# Side chains at the interface of a minibinder and a head-to-tail adaptor

The target was the head-to-tail adaptor from unclassified Caudoviricetes.

Target sequence: MLTDAAIARLARHASAAVEGGGSGHTEYVHADSRRRYVVGGVVPARIFPIGTARPVIREAVRRMVRDAQAASLAFDTVGYWEDNGSVYVDLGDTWDWVGMAIAIGQLRSELAIYDRETGECLPVPPAFGALAR

Starting binder sequence: MVDALIERFERALREEGIDFSAFPPEERANNAAIHMYAVMRSSGPRMERLRRVVSRDEARRVLEEEAERTGSSDLRRYAEELR

Folding the sequences together gives this model.
């Protein structure tokens, strides 16, 4: 279980990226993870307007981590991305298989997964079948 | 018994808009096991509905059987995580 100090550290890194105006960023709970694909939505994402203050973002991340812990859900990442005037903050996990990552993304209603090796997002299709082959 | 669990879960997935019916039986079983594991790793209303259809122990058994059938060390590890 993460301590309050560890949660505050994760939230600080997450909110700093949002305040810096970056279009997207992923913070990893364990820096030595080697799993290639990141999928958000371990718990429901939080959505904010661009310019939302750091303490608000930090507190939202703290709550998301507590919700995951209360539900006994593992997570590996805190991610941020900006789209059309909104900032999305989510908890994610990591996977070695693109097929597994796509399946998880579909169940979580994610629009895309993140490929750490290429630095690009892969779209999650609404129908699963084509990618399972 | 595992076949019945898979069939029940596939019906629930179709109700959620996820349909494997066009796949060969082996691929359907594999995809069902993968999605059962994914359900146990996630939260939200969809996951709550799906967890009423398949329990953690049932998902573990399906993953174990699929790991045995396919020789997958990854599926075996996922099954262990659900113990």
């Amino acid at each position: 279980m993460l301590t309050d100090a560890a949660i505050a550290r994760l939230a600080r890194h997450a909110s700093a990226a949002v305040e810096g105006g970056g279009s997207g960023h992923t913070e990893y709970v364990h820096a030595d993870s080697r799993r290639r694909y990141v999928v958000g939505g371990v718990v429901p994402a939080r959505i904010f307007p661009i310019g939302t203050a750091r303490p608000v973002i930090r507190e939202a991340v703290r709550r998301m981590v507590r919700d995951a812990q209360a539900a006994s859900l593992a997570f590996d990442t805190v991610g941020y991305w900006e789209d059309n005037g909104s900032v999305y903050v989510d908890l994610g996990d990591t996977w070695d298989w693109v097929g597994m990552a796509i399946a998880i993304g579909q169940l979580r209603s994610e629009l895309a997964i993140y490929d750490r090796e290429t630095g690009e997002c892969l779209p999650v299709p609404p129908a699963f079948g084509a990618l399972a082959r | 018994m595992v076949d019945a669990l898979i069939e029940r879960f596939e019906r629930a997935l179709r109700e959620e808009g996820i349909d494997f019916s066009a796949f060969p039986p082996e691929e359907r079983a594999n995809n069902a096991a993968i999605h059962m594991y994914a359900v146990m790793r996630s939260s939200g209303p969809r996951m709550e509905r799906l967890r009423r259809v398949v329990s953690r122990d049932e998902a573990r058994r399906v993953l174990e059987e699929e790991a045995e059938r396919t020789g997958s060390s990854d599926l075996r590890r996922y099954a262990e995580e659900l113990r």

All structures and effects on binding described here were computed by a predictive model, and none was measured in a laboratory.

## Binder helix 2 and the loops on either side

The first variant carried valine in place of Phe20, which basically left predicted binding as it was. This loop phenylalanine had only grazed the target's Phe128, and the smaller valine found no lasting partner. The ring apparently contributed little, and the starting design remained the incumbent, the best design so far.

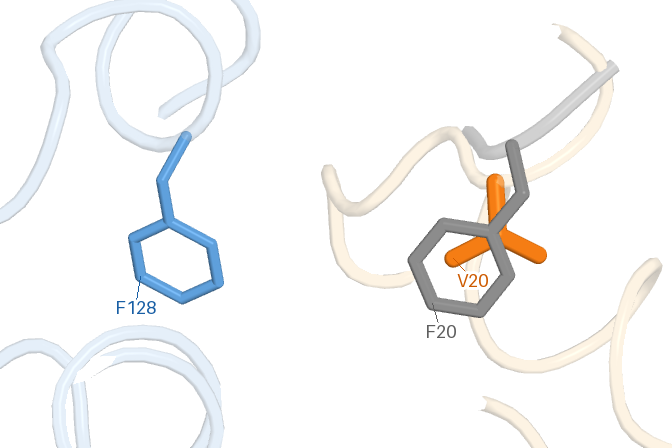
Valine in place of binder Phe20 near target Phe128, with the old side chain in gray, the new one in orange and target residues in blue. Each close-up shows one of several predicted models, with close polar atoms joined by dashes; the text follows the consensus of the predictions, so the two can differ.

The effect of serine in place of Ala22 together with leucine in place of His35, judged against the incumbent, was a large predicted improvement. Position 22 had no stable contact before or after. In helix 2, His35 had rested against the target's Leu107, whereas Leu35 met the target's Met100. The pose shifted, and the backbone at binder Gly17 and Asp19 gained hydrogen bonds to target Phe128 and Gln106, respectively, while binder Arg41 and Tyr78 lost some contacts. Leucine plausibly suited this nonpolar helix face better than polar histidine, although neither mutation was tested alone. Both were carried forward.

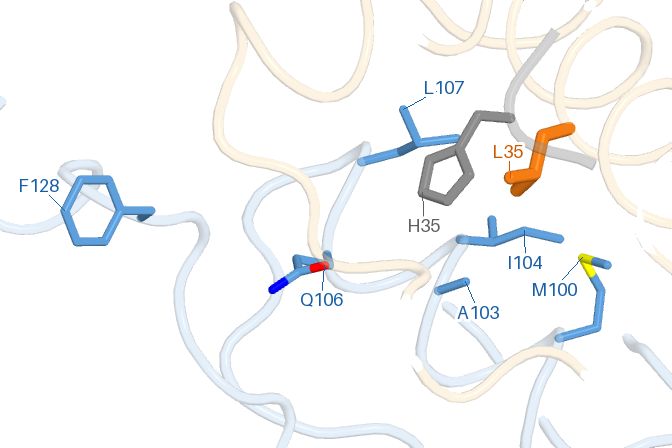
Leucine in place of binder His35, with target Met100, Ala103, Ile104 and Leu107.

Introduced into the binder, isoleucine in place of Gly17 and methionine in place of Ser42 gave a predicted affinity that was severely compromised. Gly17 had made a backbone hydrogen bond with the target's Phe128, and Ser42 had hydrogen-bonded to the target's Arg108. The variant could not be placed reliably on the target. Either loop site may have lacked room for a bulky side chain.

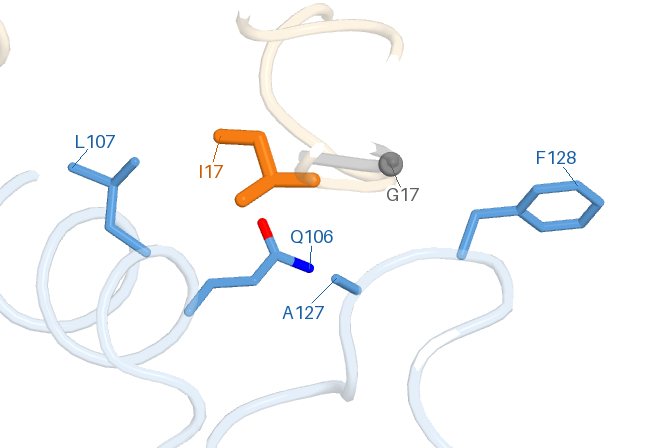
Isoleucine in place of binder Gly17, superimposed on the earlier pose, near target Gln106, Leu107, Ala127 and Phe128.

In the prediction, the variant with glycine in place of Ser43 seemed to bind less strongly than the incumbent. Glycine kept the backbone-to-backbone hydrogen bond with the target's Val42 but lost serine's additional bond to that backbone. Farther off, binder Phe23 left target Trp97 and Met100. The missing hydroxyl or a more flexible loop may have been responsible in this sequence context.

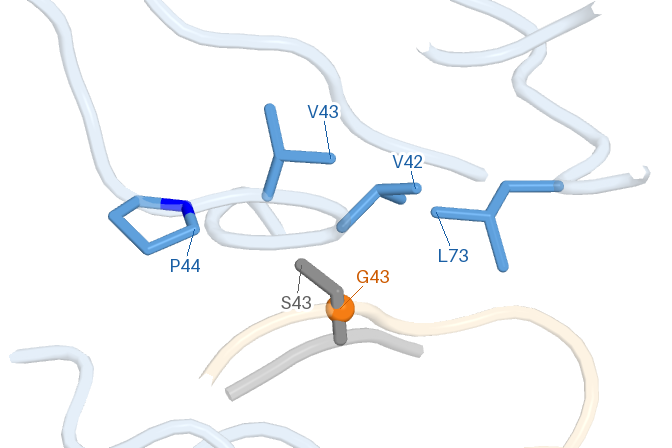
Glycine in place of binder Ser43, with target Val42, Val43, Pro44 and Leu73.

## Around the target's Leu107, Trp95 and Arg108

As a variant of the incumbent, the binder with valine in place of Leu13 was predicted to be about equally effective. Both side chains reached only marginally from helix 1 to the target's Leu107. Contacts elsewhere came and went with no evident net benefit, and leucine stayed.

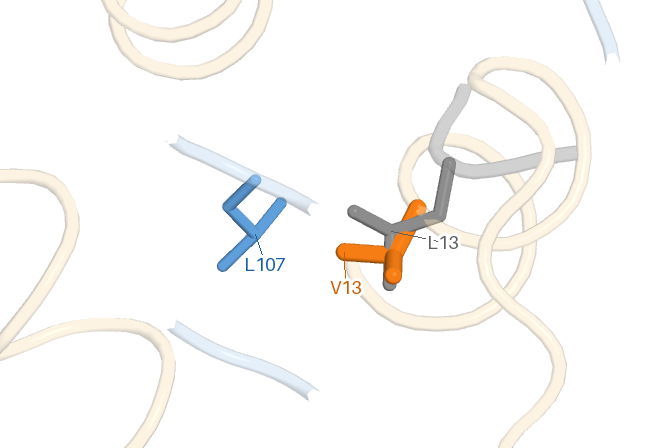
Valine in place of binder Leu13, beside target Leu107.

Per the model, arginine in place of Ala38 with lysine in place of Ser43 greatly impaired recognition of the target. Ala38 had nestled against the target's Ile104. Arginine instead lay along target Trp95 and formed a salt bridge with target Asp93, while Lys43 kept the backbone bond and added packing against target Val43 and Leu73. However, binder Tyr37 and Val39 lost their nonpolar partners. The long side chains may have bought their new contacts at the cost of the close fit of helix 2.

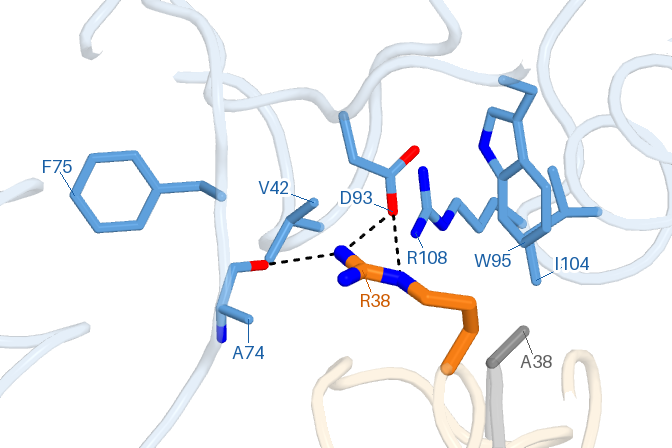
Arginine in place of binder Ala38, with target Asp93, Trp95, Ile104 and Arg108.

What glutamate in place of Ser42 did was reduce predicted binding sharply. An acid might look like a natural partner for the target's Arg108, to which serine had hydrogen-bonded, yet no dependable pose emerged. The inference was that small size mattered more here than complementary charge.

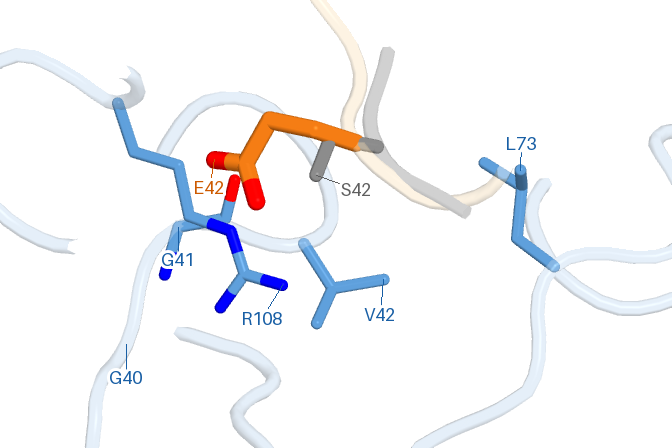
Glutamate in place of binder Ser42, overlaid on the earlier pose, near target Gly41, Val42, Leu73 and Arg108.

## The margins of the interface

Judged against the incumbent, the modelled effect of aspartate in place of Glu27 was an improvement. Neither acid held a steady contact from this loop, so local contacts did not explain the gain. Elsewhere, binder Ala38 gained packing against target Trp95, and binder Arg41 gained a salt bridge to target Asp76 and packing against target Asp93. The shorter side chain may have indirectly altered how helix 2 settled. This variant became the incumbent.

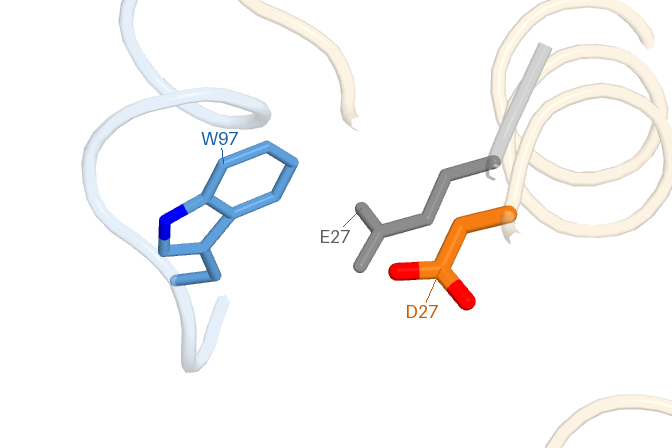
Aspartate in place of binder Glu27, near target Trp97.

Once introduced, proline in place of Arg52 gave a computed affinity that was compromised. Neither residue engaged the target, although binder Ala38 lost its contact with target Trp95. Proline lacks the amide hydrogen needed for helical hydrogen bonding, so it may have distorted helix 3.

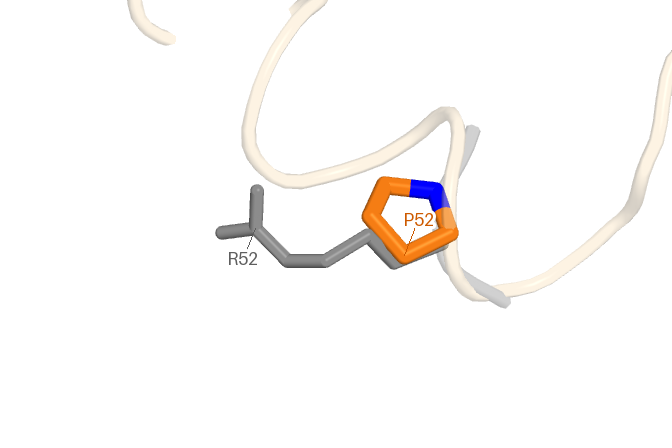
Proline in place of binder Arg52, with no target residue near enough to draw.

## The face of helix 2 and its neighbours

The variant with serine in place of Gly17, glutamine in place of Asp19 and leucine in place of Ser42 appeared, as modelled, to bind far less strongly than the incumbent. It took a different pose, without the hydrogen bonds these positions had made to the target's Phe128, Gln106 and Arg108. Leu42 lay against target Ile104 and Leu107 instead. Enlarging Ser42 again accompanied a large loss, although the other mutations could have contributed.

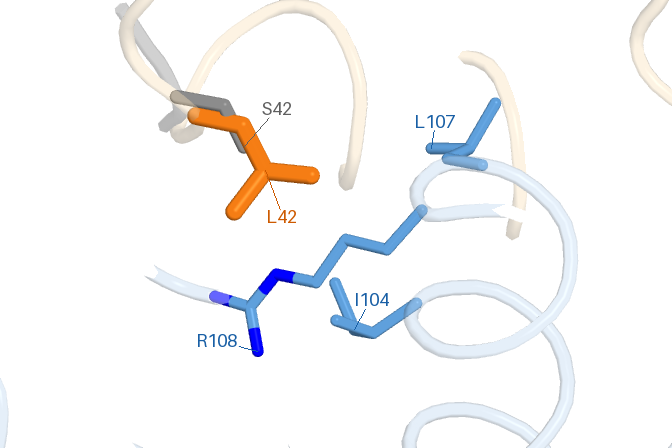
Leucine in place of binder Ser42, with the old binder superimposed on the new pose, near target Ile104, Leu107 and Arg108.

Methionine in place of Arg41 made a variant expected to be about as effective a binder as the incumbent. Arginine had formed salt bridges with the target's Asp76 and Asp93, but also sat near the target's positively charged Arg108. Methionine simply leaned on target Leu73 and Ala74. Nonpolar packing and relief from repulsion may have offset the lost bridges. Arginine was retained.

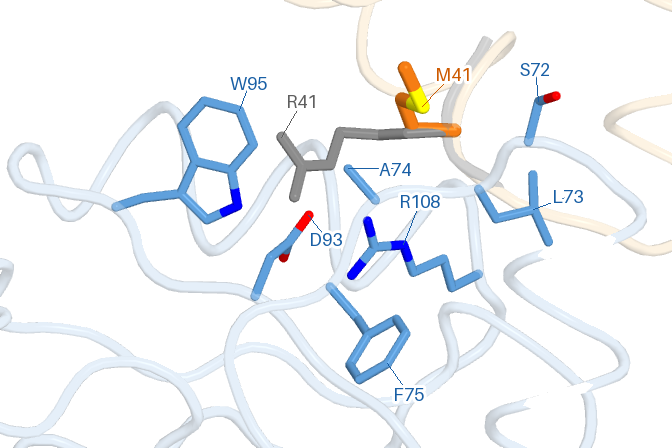
Methionine in place of binder Arg41, with target Leu73, Ala74, Asp93 and Arg108.

According to the model, valine in place of Leu35 severely impaired recognition. Leucine had packed against the target's Met100, whereas valine only skimmed that residue and target Leu107. Binder Phe23 also lost target Trp97. Valine is shorter and less comfortable in a helix, which suggested that this position needed leucine's reach and shape as well as its nonpolar character.

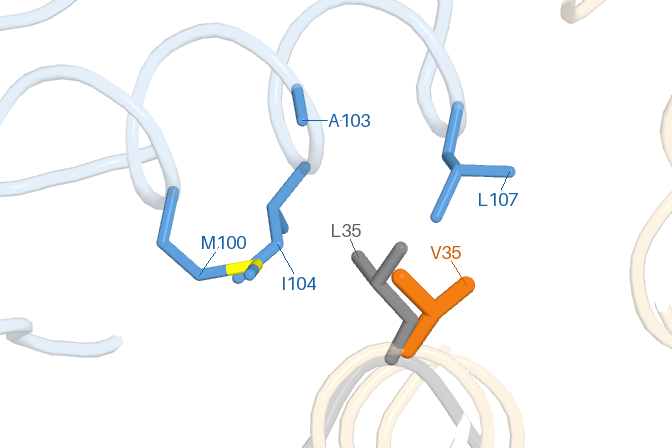
Valine in place of binder Leu35, with target Met100, Ala103, Ile104 and Leu107.

What phenylalanine in place of Arg41, tryptophan in place of Met47 and glutamate in place of Arg77 did together was cut predicted binding drastically. Arg41 had supplied salt bridges, Met47 had touched the target's Leu107, and Arg77 had sat near the like charge of the target's Arg35. Reversing that charge might have helped, while the aromatic rings might have crowded the interface. Without a trustworthy pose, the cause stayed unresolved.

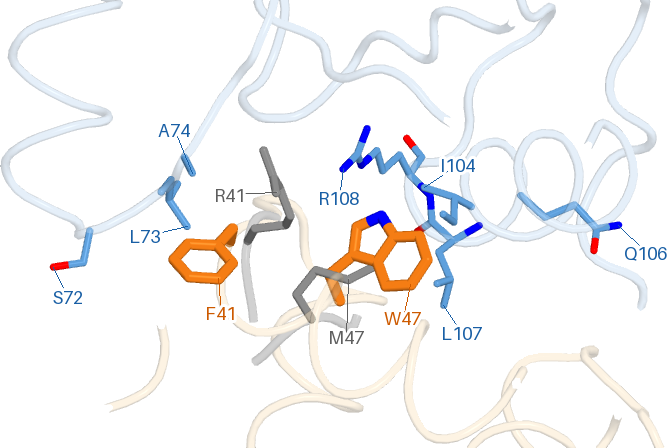
Phenylalanine in place of binder Arg41 and tryptophan in place of binder Met47, overlaid on the earlier pose, near target Leu73, Ala74, Leu107 and Arg108.

## From the end of helix 2 into helix 3

The predicted effect of glycine in place of Ser43, alanine in place of Met47 and lysine in place of Arg51 was an improvement over the incumbent. Gly43 kept only the backbone-to-backbone bond with the target's Val42. Ala47 scarcely reached target Leu107, against which methionine had packed, and Lys51 brushed target Leu73, where arginine had made no lasting contact. Binder Phe23 gained packing against target Gly99.

These contacts did not clearly explain the gain. Glycine alone had been unfavorable in an earlier incumbent, so its effect may have depended on its surroundings, or the other mutations may have outweighed it. All three were carried forward.

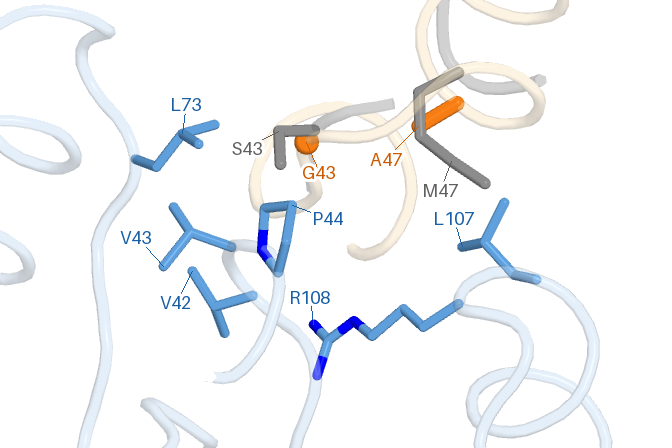
Glycine in place of binder Ser43 and alanine in place of binder Met47, with target Val42, Leu73, Leu107 and Arg108.

With valine in place of Met40, the computed affinity was conserved. Methionine had lightly touched the target's Ser72 and Leu73, and valine still grazed the latter. Shortening so peripheral a side chain apparently cost little, and the incumbent stood.

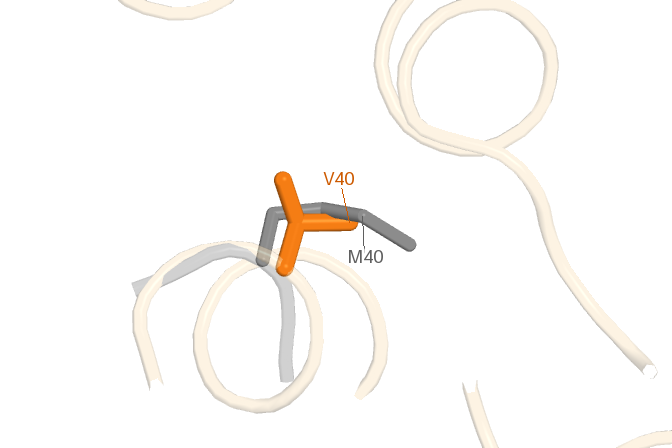
Valine in place of binder Met40, with no target residue close enough to show.

The variant with valine in place of Tyr37 and serine in place of Arg46 seemed, in the prediction, to bind about as strongly as the incumbent. Tyr37's packing against the target's Trp95 dwindled to a light touch. Ser46 gave up arginine's hydrogen bonds to target Ser109 and to the backbone of target Gln106 and Leu107. Binder Glu81 gained packing against target Ala74, and binder Arg41 no longer sat close to target Arg108, which may have compensated. Neither mutation was kept.

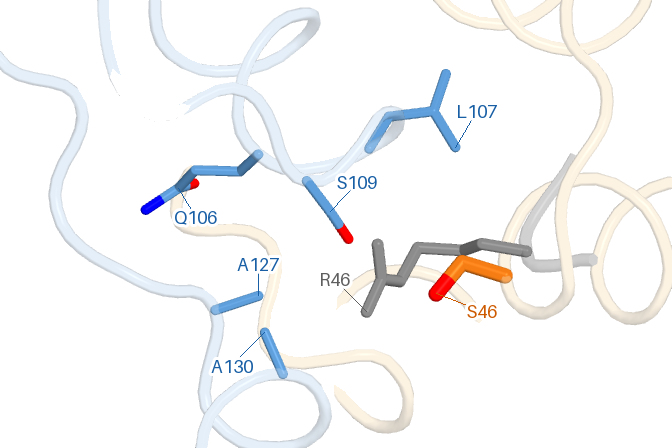
Serine in place of binder Arg46, with target Gln106, Leu107 and Ser109.

Serine in place of Lys51 yielded a binder predicted to be about as effective as the incumbent. Lysine's faint contact with the target's Leu73 disappeared, suggesting that it had mattered little. The incumbent was unchanged.

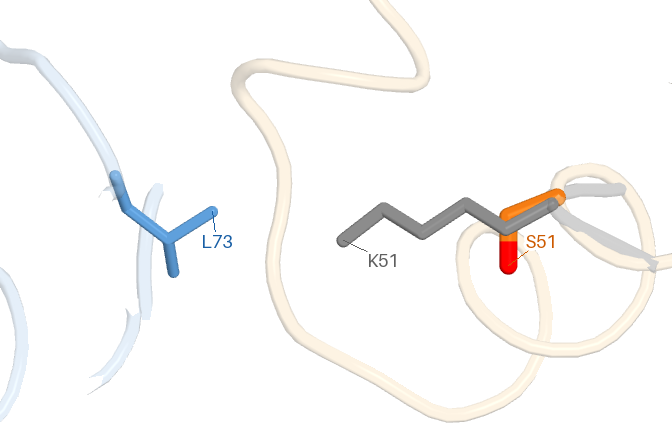
Serine in place of binder Lys51, near target Leu73.

Per the model, tyrosine in place of Arg46 probably impaired recognition. The ring lay against the target's Leu107, Ala127 and Ala130, and a hydrogen bond to the backbone of the last replaced arginine's bonds. Binder Arg49 came near the like charge of target Arg133, and binder Phe23 lost target Gly99. Because serine had been tolerated here alongside Val37, accommodating the ring was a likelier cause than losing arginine's bonds.

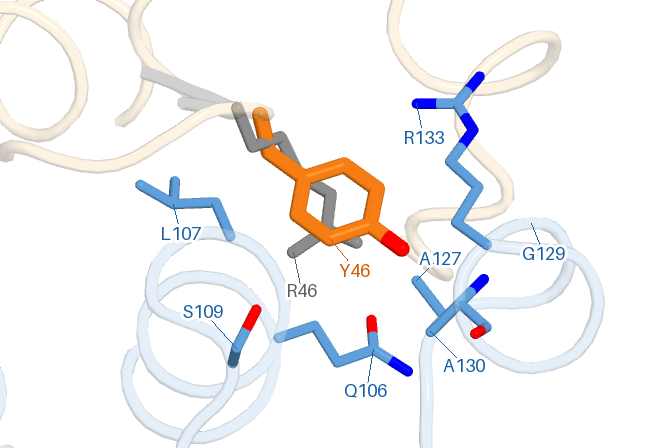
Tyrosine in place of binder Arg46, with target Leu107, Ala127, Ala130 and Arg133.

What tryptophan in place of Leu35, lysine in place of Ser42 and valine in place of Arg46 did, basically, was reduce predicted binding greatly. The old residues had engaged the target's Met100, Arg108 and Leu107, respectively, and the variant found no convincing pose. Tryptophan may have been too large, and lysine would have brought bulk and positive charge toward target Arg108, but no single mutation could be blamed.

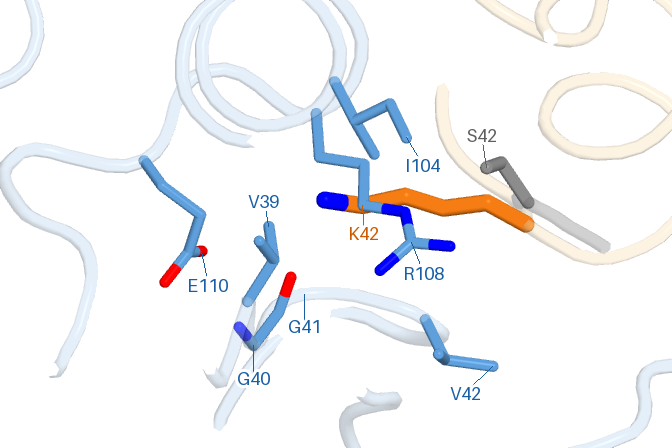
Lysine in place of binder Ser42, superimposed on the earlier pose, near target Gly41, Val42, Arg108 and Glu110.

## The interface as a whole

The best design overall was predicted to bind far better than the start. It carried serine in place of Ala22, aspartate in place of Glu27, leucine in place of His35, glycine in place of Ser43, alanine in place of Met47 and lysine in place of Arg51, and its interface was modelled with confidence.

Final binder sequence: MVDALIERFERALREEGIDFSSFPPEDRANNAAILMYAVMRSGGPRAERLKRVVSRDEARRVLEEEAERTGSSDLRRYAEELR

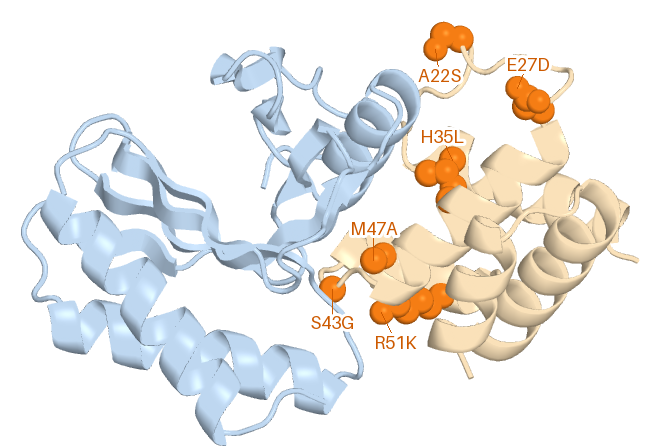
The whole final complex, with the target in pale blue, the binder in pale orange and side chains that differ from the start as orange spheres.

The predictions favored close nonpolar coverage of the target's helix from Gly99 to Leu107 and of its neighbouring Trp95 and Trp97. Binder Ile18, Phe23, Ile34, Leu35, Ala38 and Val39 supplied much of it. The clearest preference among these was for leucine at position 35, facing target Met100. A small residue at binder position 38 also seemed suitable, though it was never changed alone.

Among the polar contacts, the predictions favored a small hydrogen-bonding serine at binder position 42, facing target Arg108, followed by a backbone able to pair with target Val42. Binder Arg41 and Arg46 were well connected but replaceable, the former by methionine and the latter by serine in a paired mutation. Away from direct contact, aspartate was preferred to glutamate at binder position 27.

On the binder, the predictions argued against enlarging Ser42, shortening Leu35 to valine, placing tyrosine at position 46, combining long basic side chains at positions 38 and 43, and putting proline into helix 3 at position 52.